# Side-chain replacements in a nanobody against a Photorhabdus carrier domain-containing protein

Target, a carrier domain-containing protein from Photorhabdus: MKDNGYKSYKYNLGIKGQYMELEQKVLSIVNKIARKNVELGDELLKKNLIDSITTVDLILELQEEFDCYIPATDAESILETPKSIINYLNNLK

Starting nanobody (numbered sequentially, without an antibody scheme): QLQLVESGGGLVQAGGSLRLSCTASGSSYLMGWFRQGPGKEREFVASINVRSGRTYYVDSVKGRFTISRDNAKNTLYLQMNSLKSEDTAVYYCAAGDILGSRLGDHWGKGTRVTVSS

In silico complex, binder last:
């Protein structure tokens, strides 16, 4: 009955350690979905690191991990790169 | 080996309703529906996370379709209301594995829905 999967997620502008934790979590998720290691600037669809089906998987995993919503109509821009994902998550409350 | 069997497809008039079912032979924490219309690629429709109950819908079906699950029967449902001709497609049940990775890891054979004007 331990660390029960509850996650207290929050961002704080200017806290470098929490940015690196967010970055590591996002890269871990993207690497898992793409089944290869990606870099922050990799254009995920353009480089065929994900496709239309795995884009949905990425959205779903991000929403569960960060308890957020990613509108389907905005997904292409939000998921353009791991960096754009981090920026989106960092701007949520 | 996870097996997914869809049922409930058929011919329905525009404005009508249809309920799809998908029976799973094993456990999955993430289940959903995709569809493939004539001449189109397979596209996402809806998903449900079995643990959290979180649902997610493509915008074109929000307010018209409802995804749900009967845990006792290990059955996934898609209630489709206010059907339109553009909803005509083969509908596929999909599931991730027990580790919750990808919906596209397991597919059913599909059930056809035809919406006539």
């Amino acid at each position: 009955m331990k660390d029960n999967g509850y996650k207290s997620y929050k961002y704080n502008l200017g806290i470098k350690g929490q940015y690196m934790e967010l970055e590591q979590k996002v890269l871990s998720i993207v690497n898992k979905i793409a089944r290869k290691n990606v870099e922050l600037g990799d254009e995920l669809l353009k480089k065929n690191l994900i496709d239309s089906i795995t884009t949905v998987d990425l959205i779903l995993e991000l929403q569960e991990e960060f308890d957020c919503y990613i509108p389907a109509t905005d997904a292409e821009s939000i998921l353009e790169t791991p960096k754009s994902i981090i920026n989106y998550l960092n701007n949520l409350k | 080996q996870l097996q997914l069997v869809e049922s409930g497809g058929g011919l329905v008039q525009a404005g009508g309703s249809l309920r799809l079912s998908c029976t799973a032979s094993g456990s999955s924490y993430l289940m959903g529906w995709f569809r493939q219309g004539p001449g189109k690629e397979r596209e996402f429709v809806a998903s449900i996370n079995v643990r959290s109950g979180r649902t997610y819908y493509v915008d074109s079906v929000k307010g018209r379709f409802t995804i749900s699950r009967d845990n006792a029967k290990n059955t996934l449902y898609l209630q489709m209301n206010s059907l339109k001709s553009e909803d005509t497609a083969v509908y596929y049940c999909a599931a991730g594995d027990i580790l919750g990775s990808r919906l596209g890891d397991h597919w059913g054979k599909g059930t056809r829905v035809t919406v006539s004007s």

All structures and outcomes below were computed predictions, and real binding may differ.

1. N49W put a large aromatic side chain in the binder's CDR2. The starting nanobody could not be placed reliably on the target, so Asn49 had no assignable partner. The replacement was predicted to destabilize the complex, and the starting sequence remained the baseline. Placement was still uncertain, leaving no contacts to explain the result.

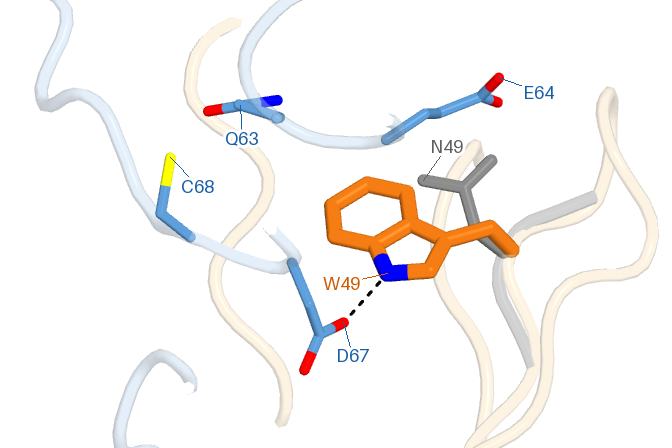
N49W near target Gln63, Glu64, Asp67 and Cys68, with the old binder superimposed on the new pose (old side chain gray, new one orange, target residues blue). Here and below, any dashes link polar atoms that lie close in one sampled model; the text goes by what most predictions agree on, which may be fewer bonds.

2. G104K added a long, positive side chain in CDR3, where Gly104 had no known contacts. Predicted destabilization of the complex ruled this design out. It also lacked a dependable binding mode, so the cause was unclear.

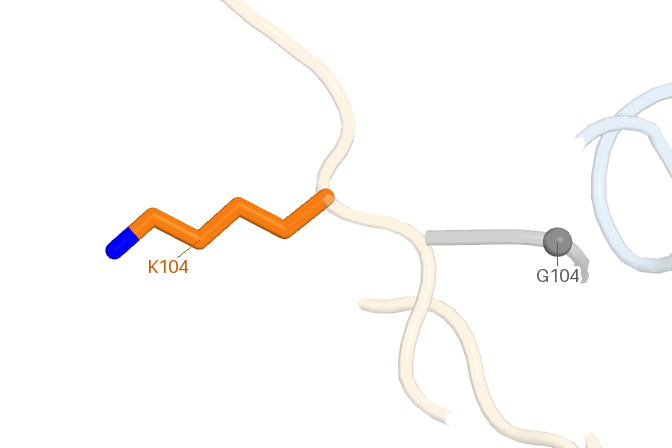
G104K, with the old binder superimposed on the new pose and no target residue near enough to draw.

3. L99V shortened a hydrophobic CDR3 residue whose partners were likewise undefined. Valine was predicted to destabilize the complex, so Leu99 stayed. The unresolved interface offered no explanation.

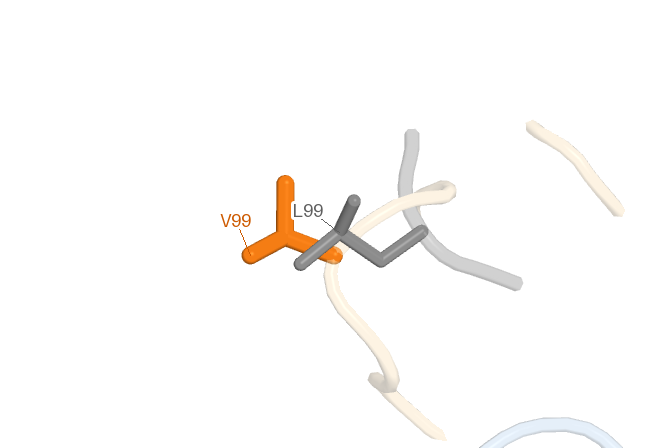
L99V, with the old binder overlaid on the new pose and no target residue within drawing range.

4. S101G removed the side chain of CDR3 Ser101, which had no established contacts. This design was predicted to stabilize the complex and became the baseline. Gly101 made no consistent contact with the target, so the benefit was probably indirect, perhaps through a loop conformation more accessible to glycine.

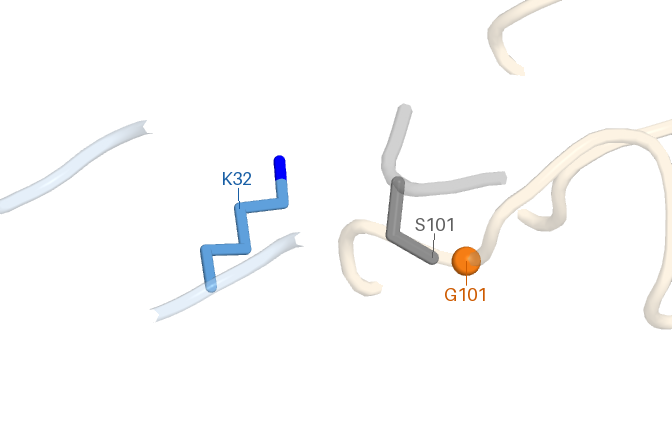
S101G, shown with target Lys32.

5. Y29R+S52H changed CDR1 and CDR2 together. Binder Tyr29 had hydrogen-bonded to target Glu61, and binder Ser52 to Glu64 on the same target helix. The pair was predicted to stabilize the complex greatly, and both were carried forward. Arg29 formed a salt bridge with Glu61, while His52 kept the hydrogen bond to Glu64. Binder Arg54 traded salt bridges with target Glu64 and Asp67 for a hydrogen bond to the Cys68 backbone, and binder Ser47 lost its packing against target Leu60. Charge pairing with the acidic helix plausibly helped, although neither replacement was tested alone.

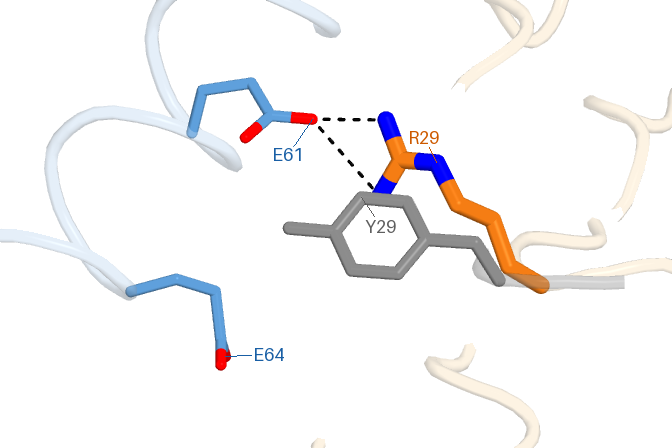
Y29R, shown with target Glu61 and Glu64.

6. R29H+Y56I altered the arginine paired with target Glu61 and a tyrosine at the end of CDR2. Tyr56 had rested against target Ile59, Leu60, Gln63, Tyr69 and Ala72 and hydrogen-bonded to the backbone of Ile70 and Ala72. The combination was predicted to destabilize the complex severely and was dropped. No reliable binding mode remained. Histidine is shorter than arginine and mostly neutral, and isoleucine lacks tyrosine's ring and hydroxyl, so either change could have been responsible.

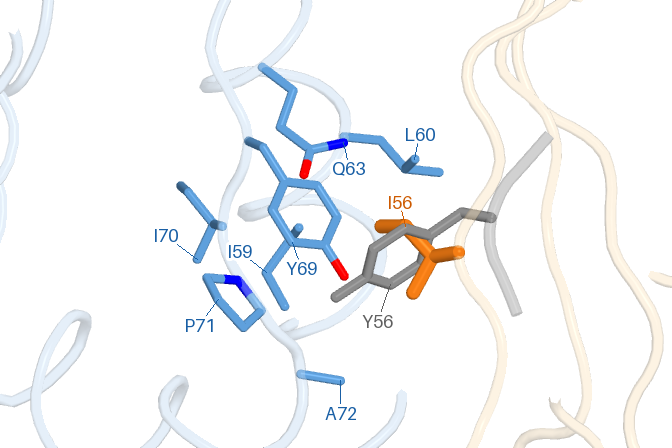
Y56I among target Ile59, Leu60, Gln63, Tyr69, Ile70, Pro71 and Ala72.

7. S47R replaced a serine at the start of CDR2 that only grazed target Leu60. A large destabilization of the complex was predicted, and Ser47 was retained. The binder could no longer be positioned with confidence, possibly because a long, charged side chain fitted poorly against this partly hydrophobic face of the helix.

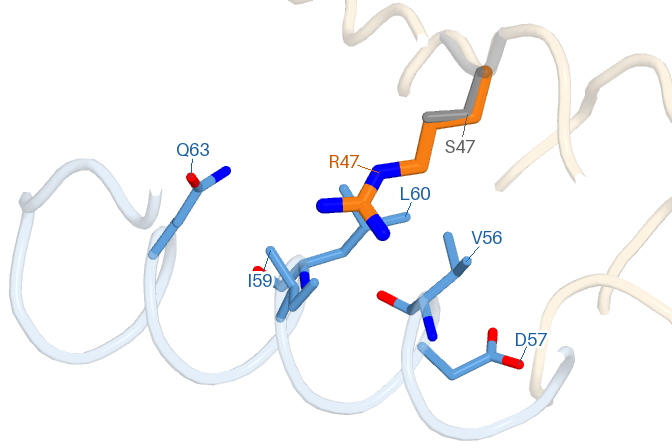
S47R overlaid on the earlier pose, with target Val56, Asp57, Ile59, Leu60 and Gln63.

8. R29I exchanged the arginine bridging to target Glu61 for a branched hydrophobic residue. It was predicted to destabilize the complex strongly, leaving the baseline unchanged. Ile29 found no lasting partner, which suggested that the position needed arginine's charge, its reach or both.

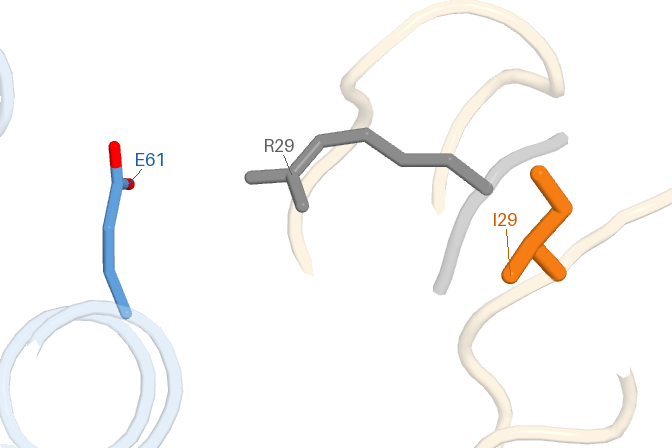
R29I, shown with target Glu61.

9. R29V placed a smaller hydrophobic residue at the same site, again replacing the partner of target Glu61. Valine too was predicted to destabilize the complex strongly and was discarded. It did not engage the target consistently, and the missing salt bridge was again the likely cause.

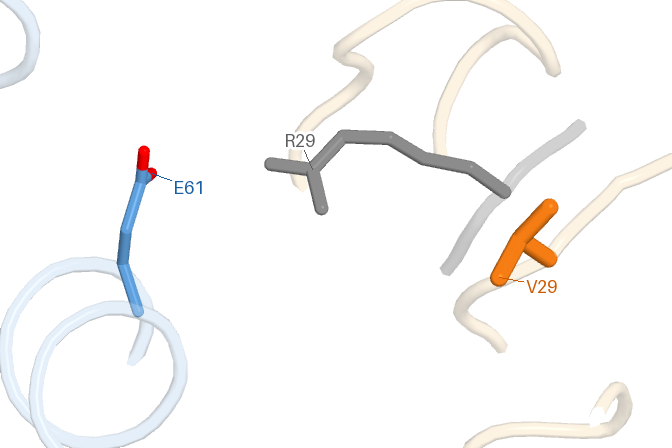
R29V, shown with target Glu61.

10. R102E reversed a charge in CDR3. Arg102 had hydrogen-bonded to the backbone of target Ile33 and lain against Ile33, Thr54 and Asp57, close to the target's similarly charged Arg35. The reversal was predicted to destabilize the complex greatly, so Arg102 stayed. The binder's placement became uncertain. Any relief of repulsion from Arg35 was probably outweighed by losing arginine's contacts and bringing a negative charge near Asp57.

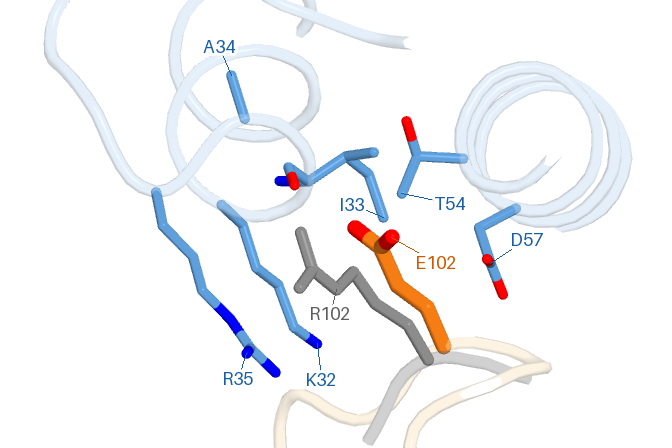
R102E overlaid on the earlier pose, with target Lys32, Ile33, Ala34, Arg35, Thr54 and Asp57.

11. N49W was made again, now on a baseline in which Asn49 lightly brushed target Glu64. Here it was predicted to stabilize the complex and was adopted. Trp49 packed against target Leu60 and Glu64, and binder Arg54 regained its salt bridge with target Asp67. The broad indole ring probably covered helix surface that asparagine could not reach. The contrast with design 1 suggested that this gain depended on the intervening replacements having settled the binder against the helix.

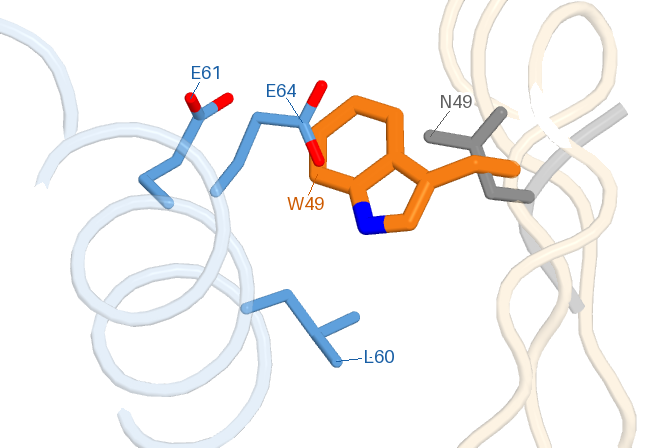
N49W beside target Leu60, Glu61 and Glu64.

12. R29T introduced a short polar residue in place of Arg29, which paired with target Glu61 and now also lay near the positive target Lys32. The prediction was a sharply destabilized complex, and threonine was not kept. Thr29 held no persistent contact. Binder Tyr56 also lost its packing with target Ile59 and its hydrogen bond to the Ala72 backbone, and binder Lys62 lost a hydrogen bond to target Tyr69. The salt bridge therefore seemed to help seat other parts of the interface.

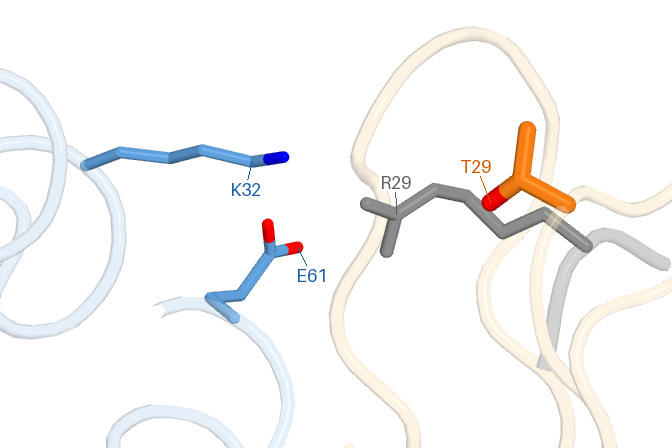
R29T, shown with target Lys32 and Glu61.

13. L30K+W49H made two binder positions more polar. Leu30 in CDR1 had contacted target Leu60, and Trp49 had covered Leu60 and Glu64. Together the replacements were predicted to destabilize the complex severely, and neither was retained. Yet Lys30 formed salt bridges with target Asp57 and Glu61, and His49 both touched and hydrogen-bonded to Glu64. Binder Arg29 gained a salt bridge with Glu64, and binder Leu103 gained packing against Asp57. These added contacts did not explain the result. Lost hydrophobic cover over Leu60, or the cost of stripping water from lysine, may have dominated, but the two replacements could not be judged separately.

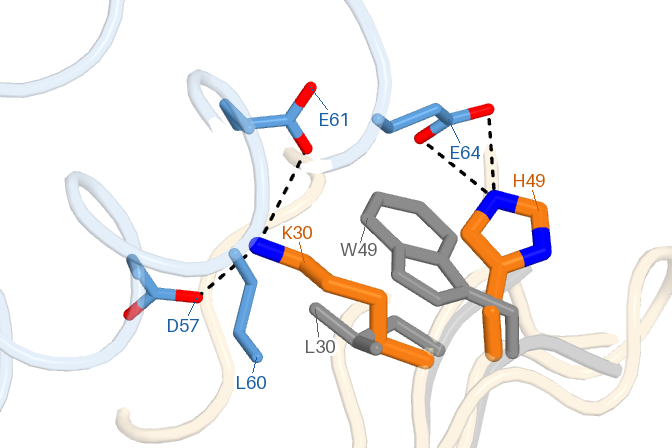
L30K+W49H facing target Asp57, Leu60, Glu61 and Glu64.

14. L30Y substituted tyrosine for the leucine lying against target Leu60. Predicted to stabilize the complex, this design became the baseline. Tyr30 preserved the Leu60 contact, extended its packing to target Asp57 and Glu61, and hydrogen-bonded to Asp57. Binder Phe34, Ser47 and Tyr56 gained packing against target Val56, Leu60 and Ala72, respectively. Tyrosine probably suited this mixed surface by offering a ring to the leucine and a hydroxyl to the neighboring acid.

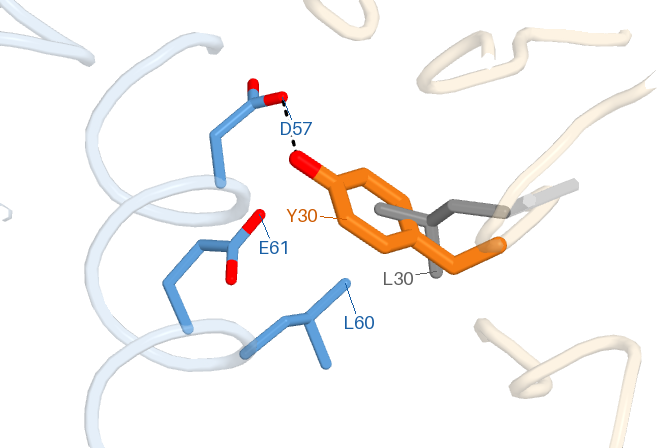
L30Y facing target Asp57, Leu60 and Glu61.

15. R29I was repeated with Tyr30 and Trp49 in place, where Arg29 still bridged to target Glu61 near Lys32. Once more it was predicted to destabilize the complex greatly, and the baseline stood. This time no trustworthy orientation emerged, so the added aromatic packing apparently could not compensate for losing the arginine.

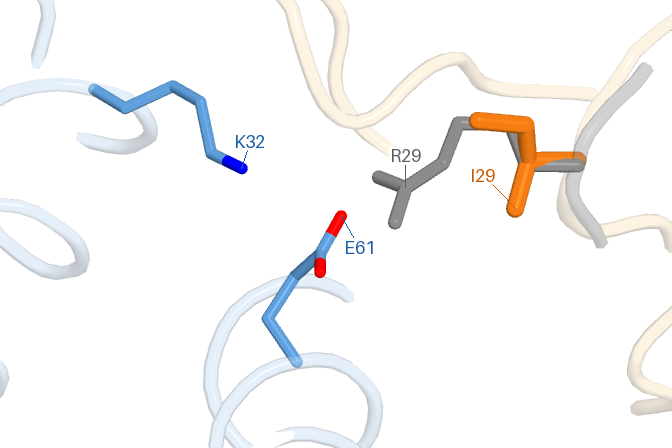
R29I overlaid on the earlier pose, with target Lys32 and Glu61.

16. G104I added a branched hydrophobic side chain to a CDR3 glycine in marginal contact with target Ile53. The replacement was predicted to destabilize the complex heavily and was rejected. The binder lost its well-defined placement. Since lysine had also been unfavorable here in design 2, the loop may have needed glycine's small size or backbone freedom.

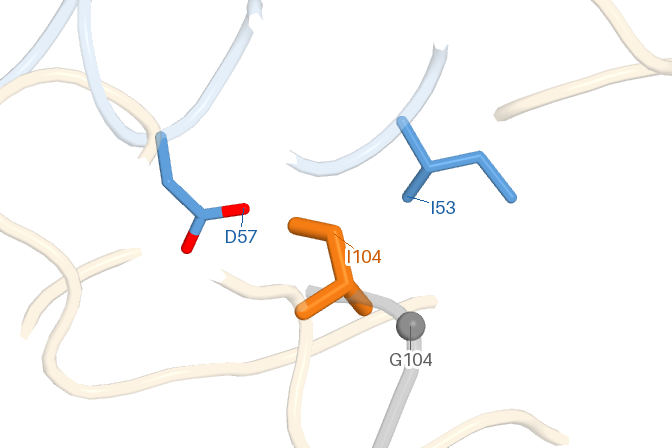
G104I overlaid on the earlier pose, with target Ile53 and Asp57.

The best sequence overall was design 14, which carried Y29R+L30Y+N49W+S52H+S101G. These replacements together were predicted to stabilize the complex greatly relative to the start, and the interface was modelled with confidence.

Final nanobody: QLQLVESGGGLVQAGGSLRLSCTASGSSRYMGWFRQGPGKEREFVASIWVRHGRTYYVDSVKGRFTISRDNAKNTLYLQMNSLKSEDTAVYYCAAGDILGGRLGDHWGKGTRVTVSS

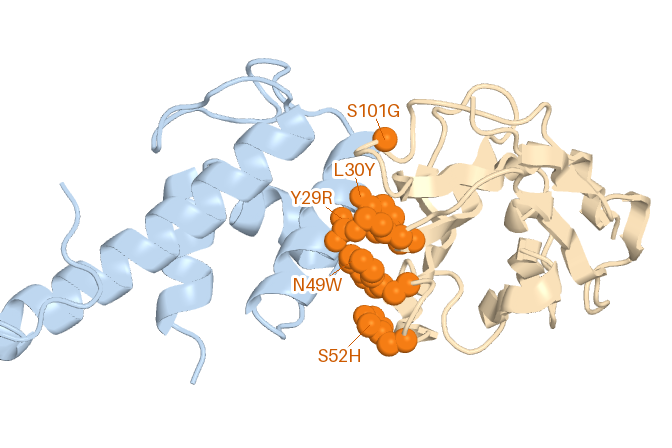
The whole final complex, with the target pale blue, the binder pale orange and side chains that differ from the start as orange spheres.

Overall, the predictions favored a binder that covered the target helix around Val56 and Leu60 with aromatic and hydrophobic side chains. Binder Tyr30, Trp49 and Tyr56 gathered around target Leu60, with Tyr56 also hydrogen-bonding to the target backbone at Ile70 and Ala72. Binder Phe34, Phe44, Leu103 and Trp107 between them covered target Ile53 and Val56.

Around this core, the favored design met the target's acids with long positive side chains and hydrogen-bond donors. The best-supported need was binder Arg29 opposite target Glu61, where isoleucine, valine and threonine all carried large predicted penalties. Binder His52 engaged target Glu64, binder Arg54 bridged to Glu64 and Asp67, and binder Arg102 lay against target Ile33 and Asp57. Target Arg35 was met by binder Asp105 and the Gly100 backbone.

The predictions also favored small residues at binder positions 47, 101 and 104. They argued against shortening Arg29 or reversing Arg102, even though each sat near a like charge, and against exchanging the hydrophobic pair at positions 30 and 49 for polar residues, even when that added salt bridges.